Designing a minibinder against RecX

A phenylalanine on a helix studded with lysines and arginines is the landmark of this site on RecX, a regulatory protein from Bifidobacteriaceae.

Target sequence: MISVENFLRSHKPVNSSSGNKKSIKQVDTSKANDFDSCKEAALRILDYAARSSYDLKNRLLIKGYEENTVDTVVNRLEELHLIDDKRYIQTFIQSCASRMLGEHATRVELQRKGIPLTVSSPLLQEARENGVFEEAAWQLGRKVASRTRNLDLLVRKRRFFSAGARKGHDLSVIKEIYEELFTNNEE

Starting binder, 63 residues: MLTEEQMERFYAPQIQIVMKLILRGASEEEKERASERVIALGWEAERDPAKAEEILRRLEAEQ

A model of the two together, with the target as the first chain:
């Protein structure tokens, strides 16, 4: 019935405005239940970056929009495929892995983004089963091995294990990589 | 040499400390500093495994 093109025709891009994102402009109370006002605010928020439905809803509530109005707008944007939580979470997990984060840290990063664990847990499990976090741990190991090449083995172990913990990797994975990268070639 | 159980007891608090800081949005510097004490105790135990249980009791009392 309503196309993406029709829905978007009333939207004005915000990319020409000031880049100061620290101020949150409160909506007038007369507009807190106004679908079109909330829709325009949502589209302006999406112009800056892809967002989860949870983050978008929170931003609209903070601006002062009423919850039923926010839910209606967010549901509409999902119908139009302008937001997609599964794709957002999958992309976010890959972004965390590119920073060499393990599953523990990635889970907490998603939690910090306001995404419920019931939604994120199956996607984290899928990434684990696909080796995403193991590959991130190997990348970390290779980086630490290269940067500590001239150091004593106990110092290298200290550096790698502490980096592994800080990045949220399982100890068993860190131990395996340590034995493969640091001890098998050190005889 | 530390046992597997002892290694877990040193490693798990490091993860827990850093995960709490991630949840609060702490800086990379804060995360690195926050685990320095646990790291130091773990390596004291690595250098002297006969004292590992004493060191672990000290660490666990600080938690």
């Amino acid at each position: 019935m309503i196309s993406v093109e029709n829905f978007l025709r009333s939207h004005k891009p915000v990319n020409s405005s000031s880049g100061n994102k620290k101020s949150i402009k409160q909506v007038d109370t007369s507009k807190a239940n106004d679908f079109d006002s909330c829709k325009e605010a949502a589209l302006r928020i999406l112009d800056y970056a892809a967002r989860s439905s949870y983050d978008l809803k929170n931003r609209l509530l903070i601006k002062g929009y009423e919850e039923n109005t926010v839910d209606t707008v967010v549901n509409r944007l999902e119908e139009l495929h302008l937001i997609d939580d599964k794709r957002y979470i999958q992309t976010f997990i890959q972004s965390c892995a590119s920073r060499m984060l393990g599953e523990h840290a990635t889970r907490v990063e998603l939690q910090r983004k306001g995404i419920p664990l019931t939604v994120s847990s199956p996607l984290l499990q899928e990434a684990r089963e696909n080796g995403v976090f193991e590959e991130a741990a190997w990348q970390l190991g290779r980086k630490v091995a290269s940067r500590t090449r001239n150091l004593d083995l106990l110092v290298r172990k200290r550096r790698f294990f502490s980096a592994g913990a800080r990045k949220g990797h399982d100890l068993s994975v860190i131990k395996e990589i340590y034995e493969e990268l640091f001890t098998n070639n050190e005889e | 040499m530390l046992t597997e159980e002892q290694m877990e007891r040193f490693y798990a608090p490091q993860i827990q400390i850093v995960m709490k800081l991630i949840l609060r949005g702490a800086s990379e510097e804060e995360k690195e500093r926050a685990s320095e004490r646990v790291i130091a105790l773990g390596w004291e135990a690595e250098r002297d495994p006969a004292k590992a249980e004493e060191i672990l009791r000290r660490l666990e009392a600080e938690q």

All structures were computed, and every gain or loss in binding was a prediction rather than a measurement. The starting design served as the first running best.

1. E8K, Q14R and L23V changed binder helix 1, where E8 had touched target L171, Q14 had touched A165, and L23 had touched V108 and Q111. Against the running best, this variant was predicted to lose heavily on affinity. No reliable pose emerged, but adding positive charge near an already basic surface may have hurt.

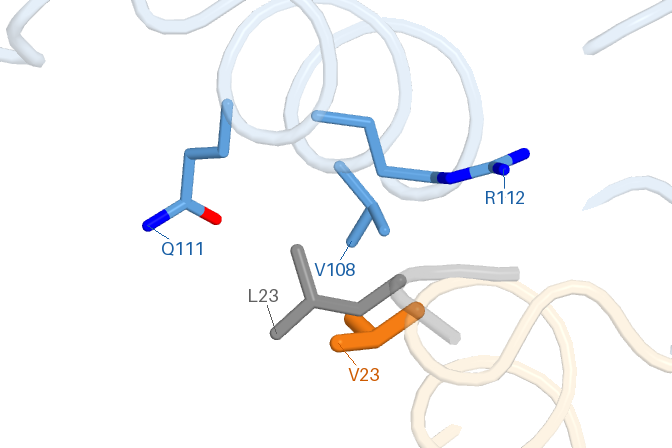
L23V beside target V108, Q111 and R112, with the old side chain gray, the new one orange and target residues blue. In every panel, a dashed line is a polar contact in that particular model; only those that persist from model to model count as bonds in the text.

2. E8R and L23W altered the same contacts with target L171, V108 and Q111, while E46F replaced a helix 2 glutamate salt-bridged to target K157. Incorporating them sharply reduced predicted affinity. The binder could not be placed with confidence, and the lost ion pair and added bulk were both plausible causes.

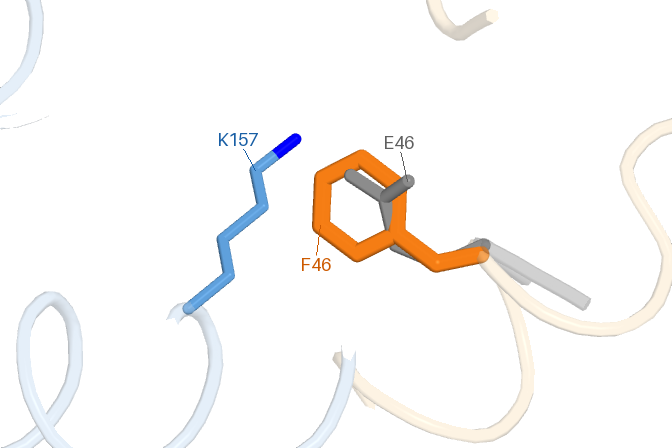
E46F near target K157, with the variant overlaid on the earlier pose.

3. E8K came with Y11F and R24Y. Binder E8 had rested on target L171 and R24 had grazed R112, while Y11 lay against F161 and L171 and hydrogen-bonded to the backbone of G164, A165 and H169. As a variant of the running best, this was a much weaker predicted binder, with no dependable pose. Phenylalanine lacks tyrosine's hydrogen-bonding hydroxyl, though that loss was not tested alone.

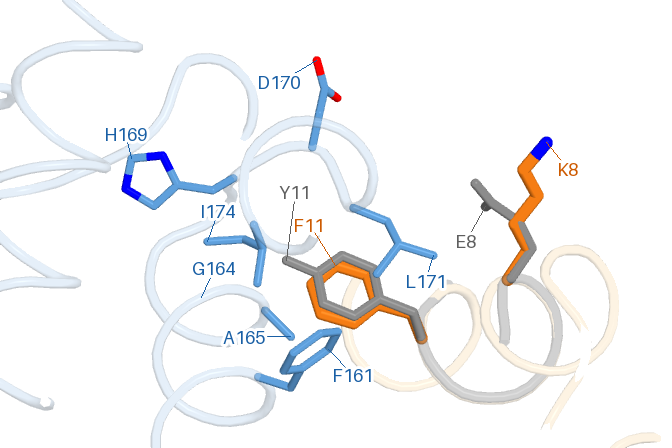
Y11F and E8K near target F161, G164, A165, H169 and L171, overlaid on the earlier pose.

4. I15Y, I39T and E46L replaced binder residues touching target H104 and A165, R158 and S162, and K157, respectively. The variant fell far behind the running best on predicted affinity. Its placement was uncertain, but tyrosine may have crowded isoleucine's space, and leucine could not keep the salt bridge.

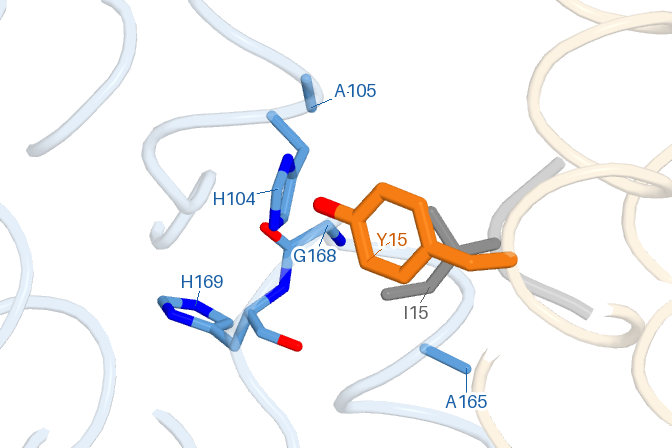
I15Y near target H104, A165 and G168, overlaid on the earlier pose.

5. E4Y, Y11H and G25Q changed the binder's salt bridge to target K175, its ring beside F161, and a loop glycine skimming R112. Incorporating these greatly lowered expected affinity and left no convincing pose. Histidine, being shorter than tyrosine and more polar, may have suited that partly hydrophobic pocket poorly.

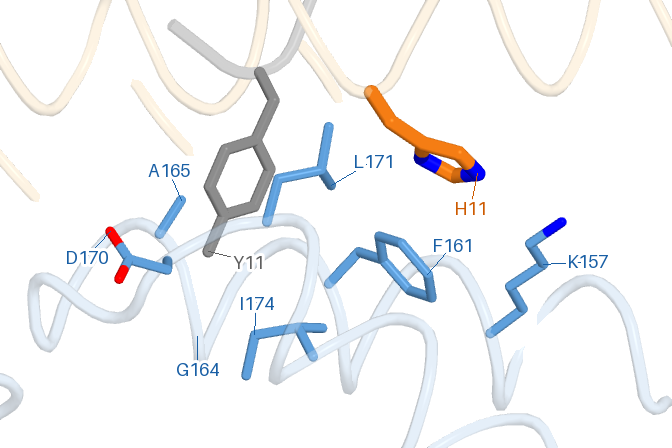
Y11H among target F161, G164, A165 and L171.

6. E4W, Y11L, I22K and E32D came together. Binder E4 had paired with target K175, Y11 had filled the F161 pocket, I22 had lain on A105, V108 and E109, and E32 had barely reached R166. This variant was a stronger predicted binder and became the running best.

W4 covered target F161, L171 and K175. K22 kept isoleucine's contacts and added a salt bridge to E109, while D32 formed one with R166. L11 still touched F161 and L171 but gave up the backbone hydrogen bonds. The broad tryptophan surface and new ion pairs probably outweighed that loss, although no substitution could be credited individually.

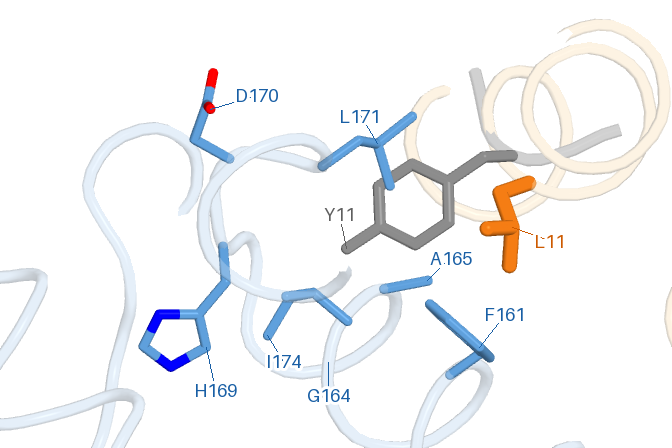
Y11L beside target F161, G164, A165 and L171.

7. I15Q, M19E and W43R replaced binder residues lying on target A165 and L171; on H104, A105, V108 and G168; and on L154, V155 and R158, respectively. Against the new running best, the variant lost badly on predicted affinity. No pose was trustworthy, but making three hydrophobic contacts polar or charged likely undermined the packing.

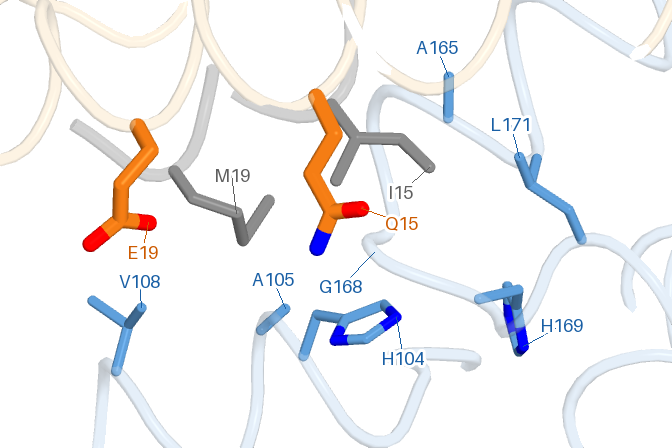
M19E and I15Q near target H104, V108, A165 and L171, overlaid on the earlier pose.

8. E8D, M19F, D32S and E46D altered the binder's glancing contact with target L171, its methionine by H104 and V108, and its salt bridges to R166 and K157. Incorporating them cut predicted affinity steeply, leaving the pose unresolved. Serine removed a charge, aspartate shortened the reach toward K157, and a rigid ring may have fitted worse than flexible methionine.

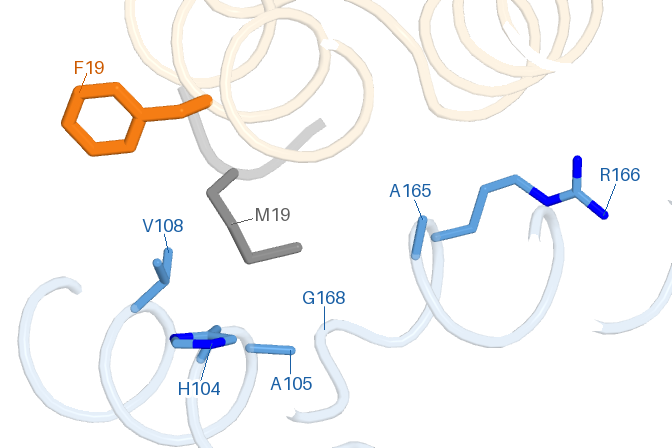
M19F near target H104, A105, V108 and G168, overlaid on the earlier pose.

9. E8K, L11A, K22L and W43H were combined. Binder E8 had grazed target L171, L11 had touched F161 and L171, K22 had paired with E109, and W43 had covered L154, V155 and R158. The result was a far weaker predicted binder, without a credible pose. Shrinking two hydrophobic side chains while removing an ion pair probably cost too much.

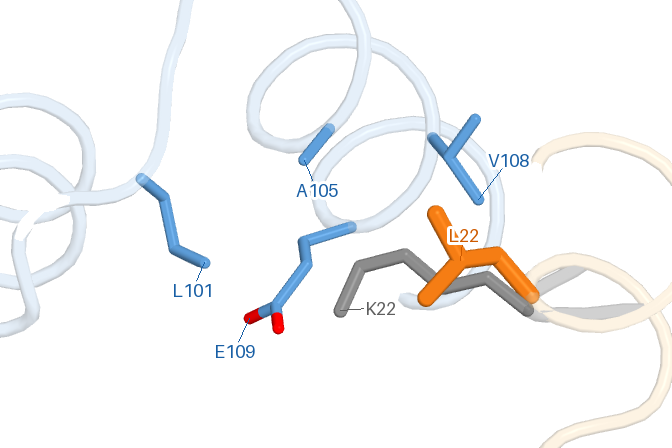
K22L near target A105, V108 and E109, overlaid on the earlier pose.

10. W4E, M19E, K22I and W43R changed the binder's contacts around target F161, V108, E109 and L154, respectively. The variant trailed the running best by a wide margin in predicted affinity and had no reliable placement. Since E4 and I22 had been workable in the starting design, burying charge at 19 and 43 was a reasonable suspect.

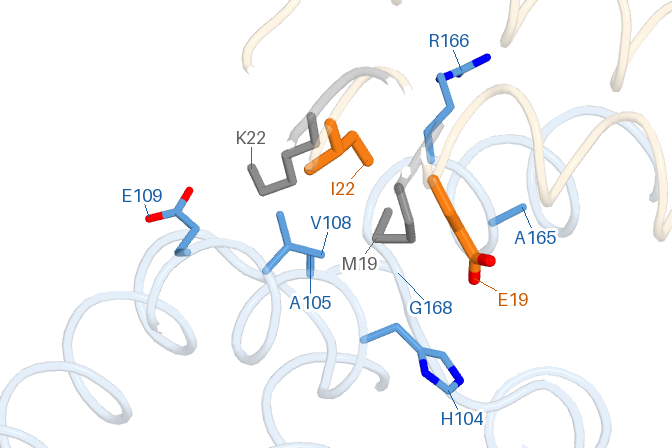
K22I and M19E near target H104, V108 and E109, overlaid on the earlier pose.

11. W4E and W43E replaced the binder's tryptophans by target F161 and L154. Alongside them, Q14F changed a faint contact with S162 and A165, and L23R changed one with V108, Q111 and R112. Incorporating all four strongly reduced expected affinity. The pose was uncertain, but losing both large rings likely stripped away much of the hydrophobic contact.

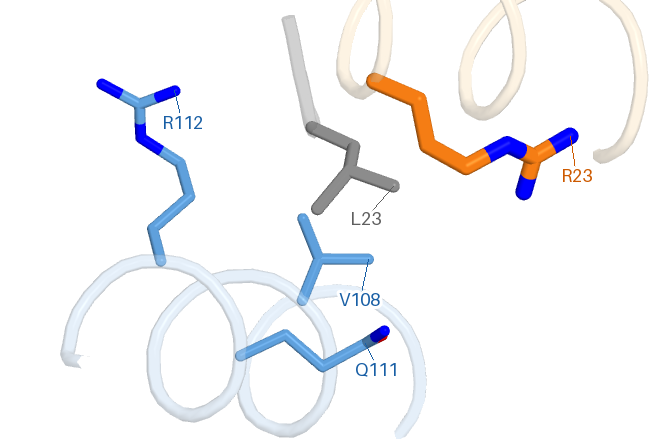
L23R near target V108, Q111 and R112, overlaid on the earlier pose.

12. K22D, G42D, W43L and E46L came next. Binder K22 and E46 had paired with target E109 and K157, W43 had covered L154, V155 and R158, and G42 had made no consistent contact. This was a much poorer predicted binder than the running best, with no dependable pose. Both salt bridges were forfeited, and D22 may have repelled E109.

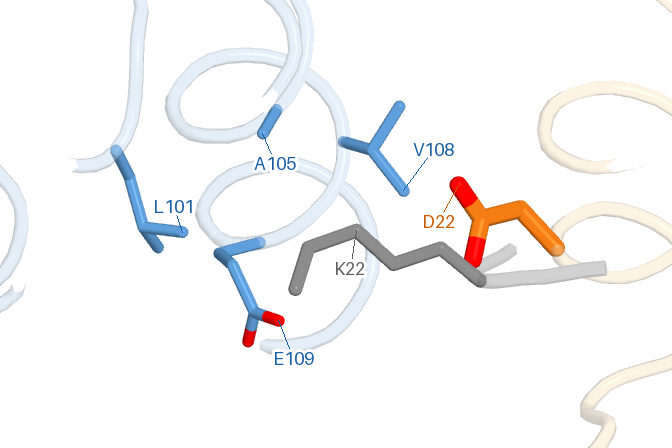
K22D beside target A105, V108 and E109.

13. L11Y, L23K and I39L replaced three aliphatic binder residues. L11 had touched target F161 and L171, L23 had touched V108 and Q111 with a backbone hydrogen bond to R112, and I39 had only brushed R158 and S162. The variant won on predicted affinity and became the running best.

Y11 regained hydrogen bonds to the backbone of target G164, A165 and H169, and packed against F161, L171 and I174. L39 settled onto R158 and S162, while K23 retained the V108 and R112 contacts. Binder W4 also shifted from L171 toward K157 and Y178. Having tyrosine's hydrogen bonds together with the earlier substitutions plausibly explained the gain, but L39 and K23 may have shared in it.

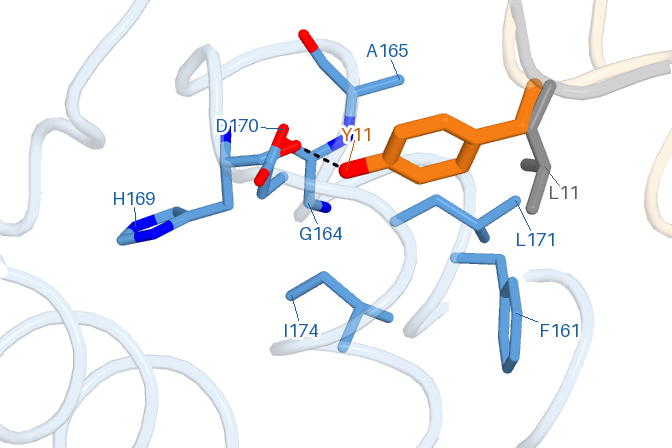
L11Y among target F161, G164, A165, H169, L171 and I174.

14. M19F changed the binder methionine on target H104, A105, V108 and G168. K31R and S35Q changed two residues against R166, with S35 also hydrogen-bonded to S162. Incorporating them lowered predicted affinity drastically. The binder adopted a different pose, with F19 on F161 and L171, Q35 by H104, and R31 lacking a steady partner. The larger side chains may not have fitted the earlier arrangement.

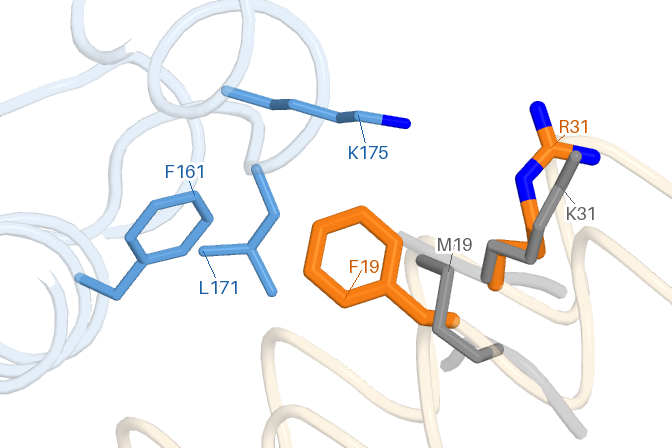
M19F and K31R with target F161, L171 and K175, the old binder overlaid on the new pose.

15. K22Q, K23E and E46I replaced binder residues paired with target E109, resting on V108, and now paired with R158, respectively. This was a far weaker predicted binder than the running best. Q22 still hydrogen-bonded to E109, E23 touched V108 but lost the backbone bond to R112, and I46 touched only L154. Much of the packing survived, which pointed toward the two lost salt bridges.

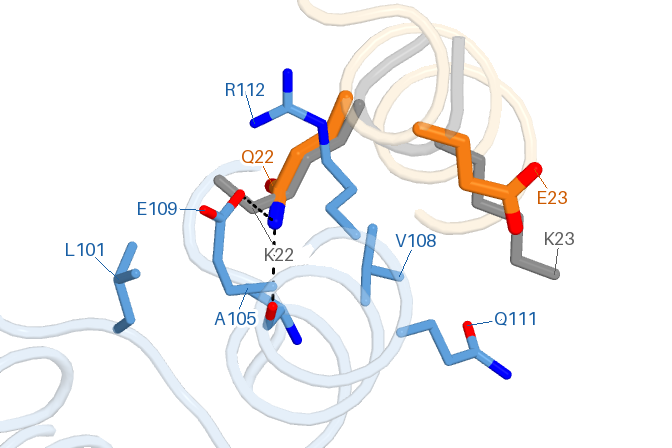
K22Q and K23E beside target A105, V108, E109 and R112.

16. Y11A, D32E and E46I altered the binder's ring in the target F161 pocket and its salt bridges to R166 and R158. Against the running best, the variant lost heavily on predicted affinity. The binder moved to another surface, with A11 grazing target L80, E32 pairing with R87, and I46 touching L43 and L82. Emptying the pocket probably helped dislodge it.

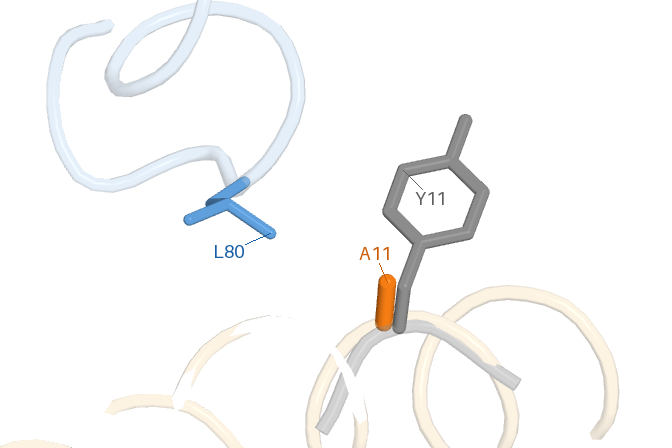
Y11A near target L80, the old binder overlaid on the new pose.

17. M19E, K22M, K23F and D32E changed three binder residues around target V108, including the partner of E109, plus the aspartate paired with R166. Incorporating them greatly reduced predicted affinity. E19 found a hydrogen bond to H104 and a salt bridge to R107, and F23 packed against V108, Q111 and R112. However, M22 could not form an ion pair with E109 and E32 scarcely reached R166, so the new contacts apparently failed to repay what was lost.

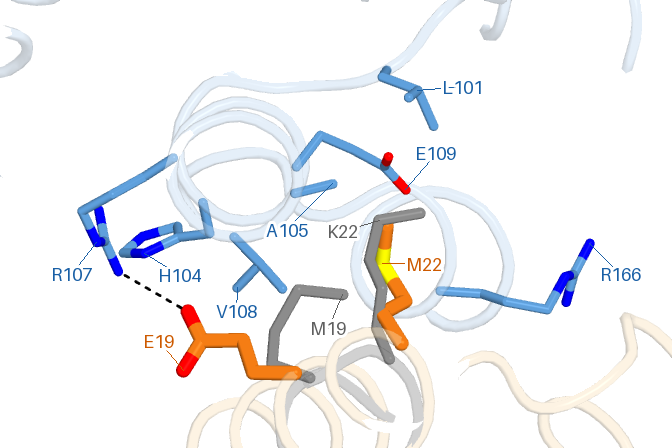
M19E and K22M beside target H104, R107, V108 and E109.

The overall best was variant 13, which carried E4W, I22K, L23K, E32D and I39L, with Y11 restored. It had a confidently modelled interface and was predicted to bind far better than the start.

Final sequence: MLTWEQMERFYAPQIQIVMKLKKRGASEEEKDRASERVLALGWEAERDPAKAEEILRRLEAEQ

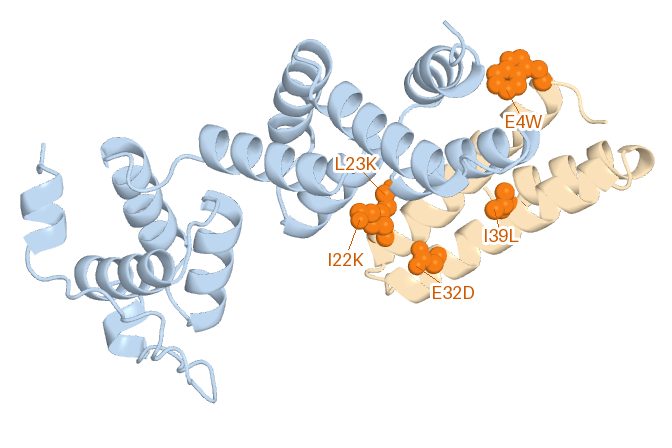
The final complex, with the target pale blue, the binder pale orange and side chains differing from the start as orange spheres.

The predictions favored hydrophobic anchors supported by matched charges, though substitutions always came in groups, so individual roles remain inferences. On binder helix 1, that meant tryptophan at 4 over target F161 and K175, and tyrosine at 11 reaching the backbone of G164, A165 and H169, with leucine tolerated there. I15 and a flexible M19 covered the H104 region, and lysine at 22 paired with E109. On helix 2, the favored residues were aspartate at 32 for R166, leucine at 39 against R158 and S162, tryptophan at 43 over L154 and V155, and glutamate at 46 for K157 or R158.

The changes to avoid were those that recurred in weaker predicted binders: alanine at 11, glutamate or phenylalanine at 19, positive charge at 8, replacement of W43, and loss of the salt bridges at 22, 32 and 46.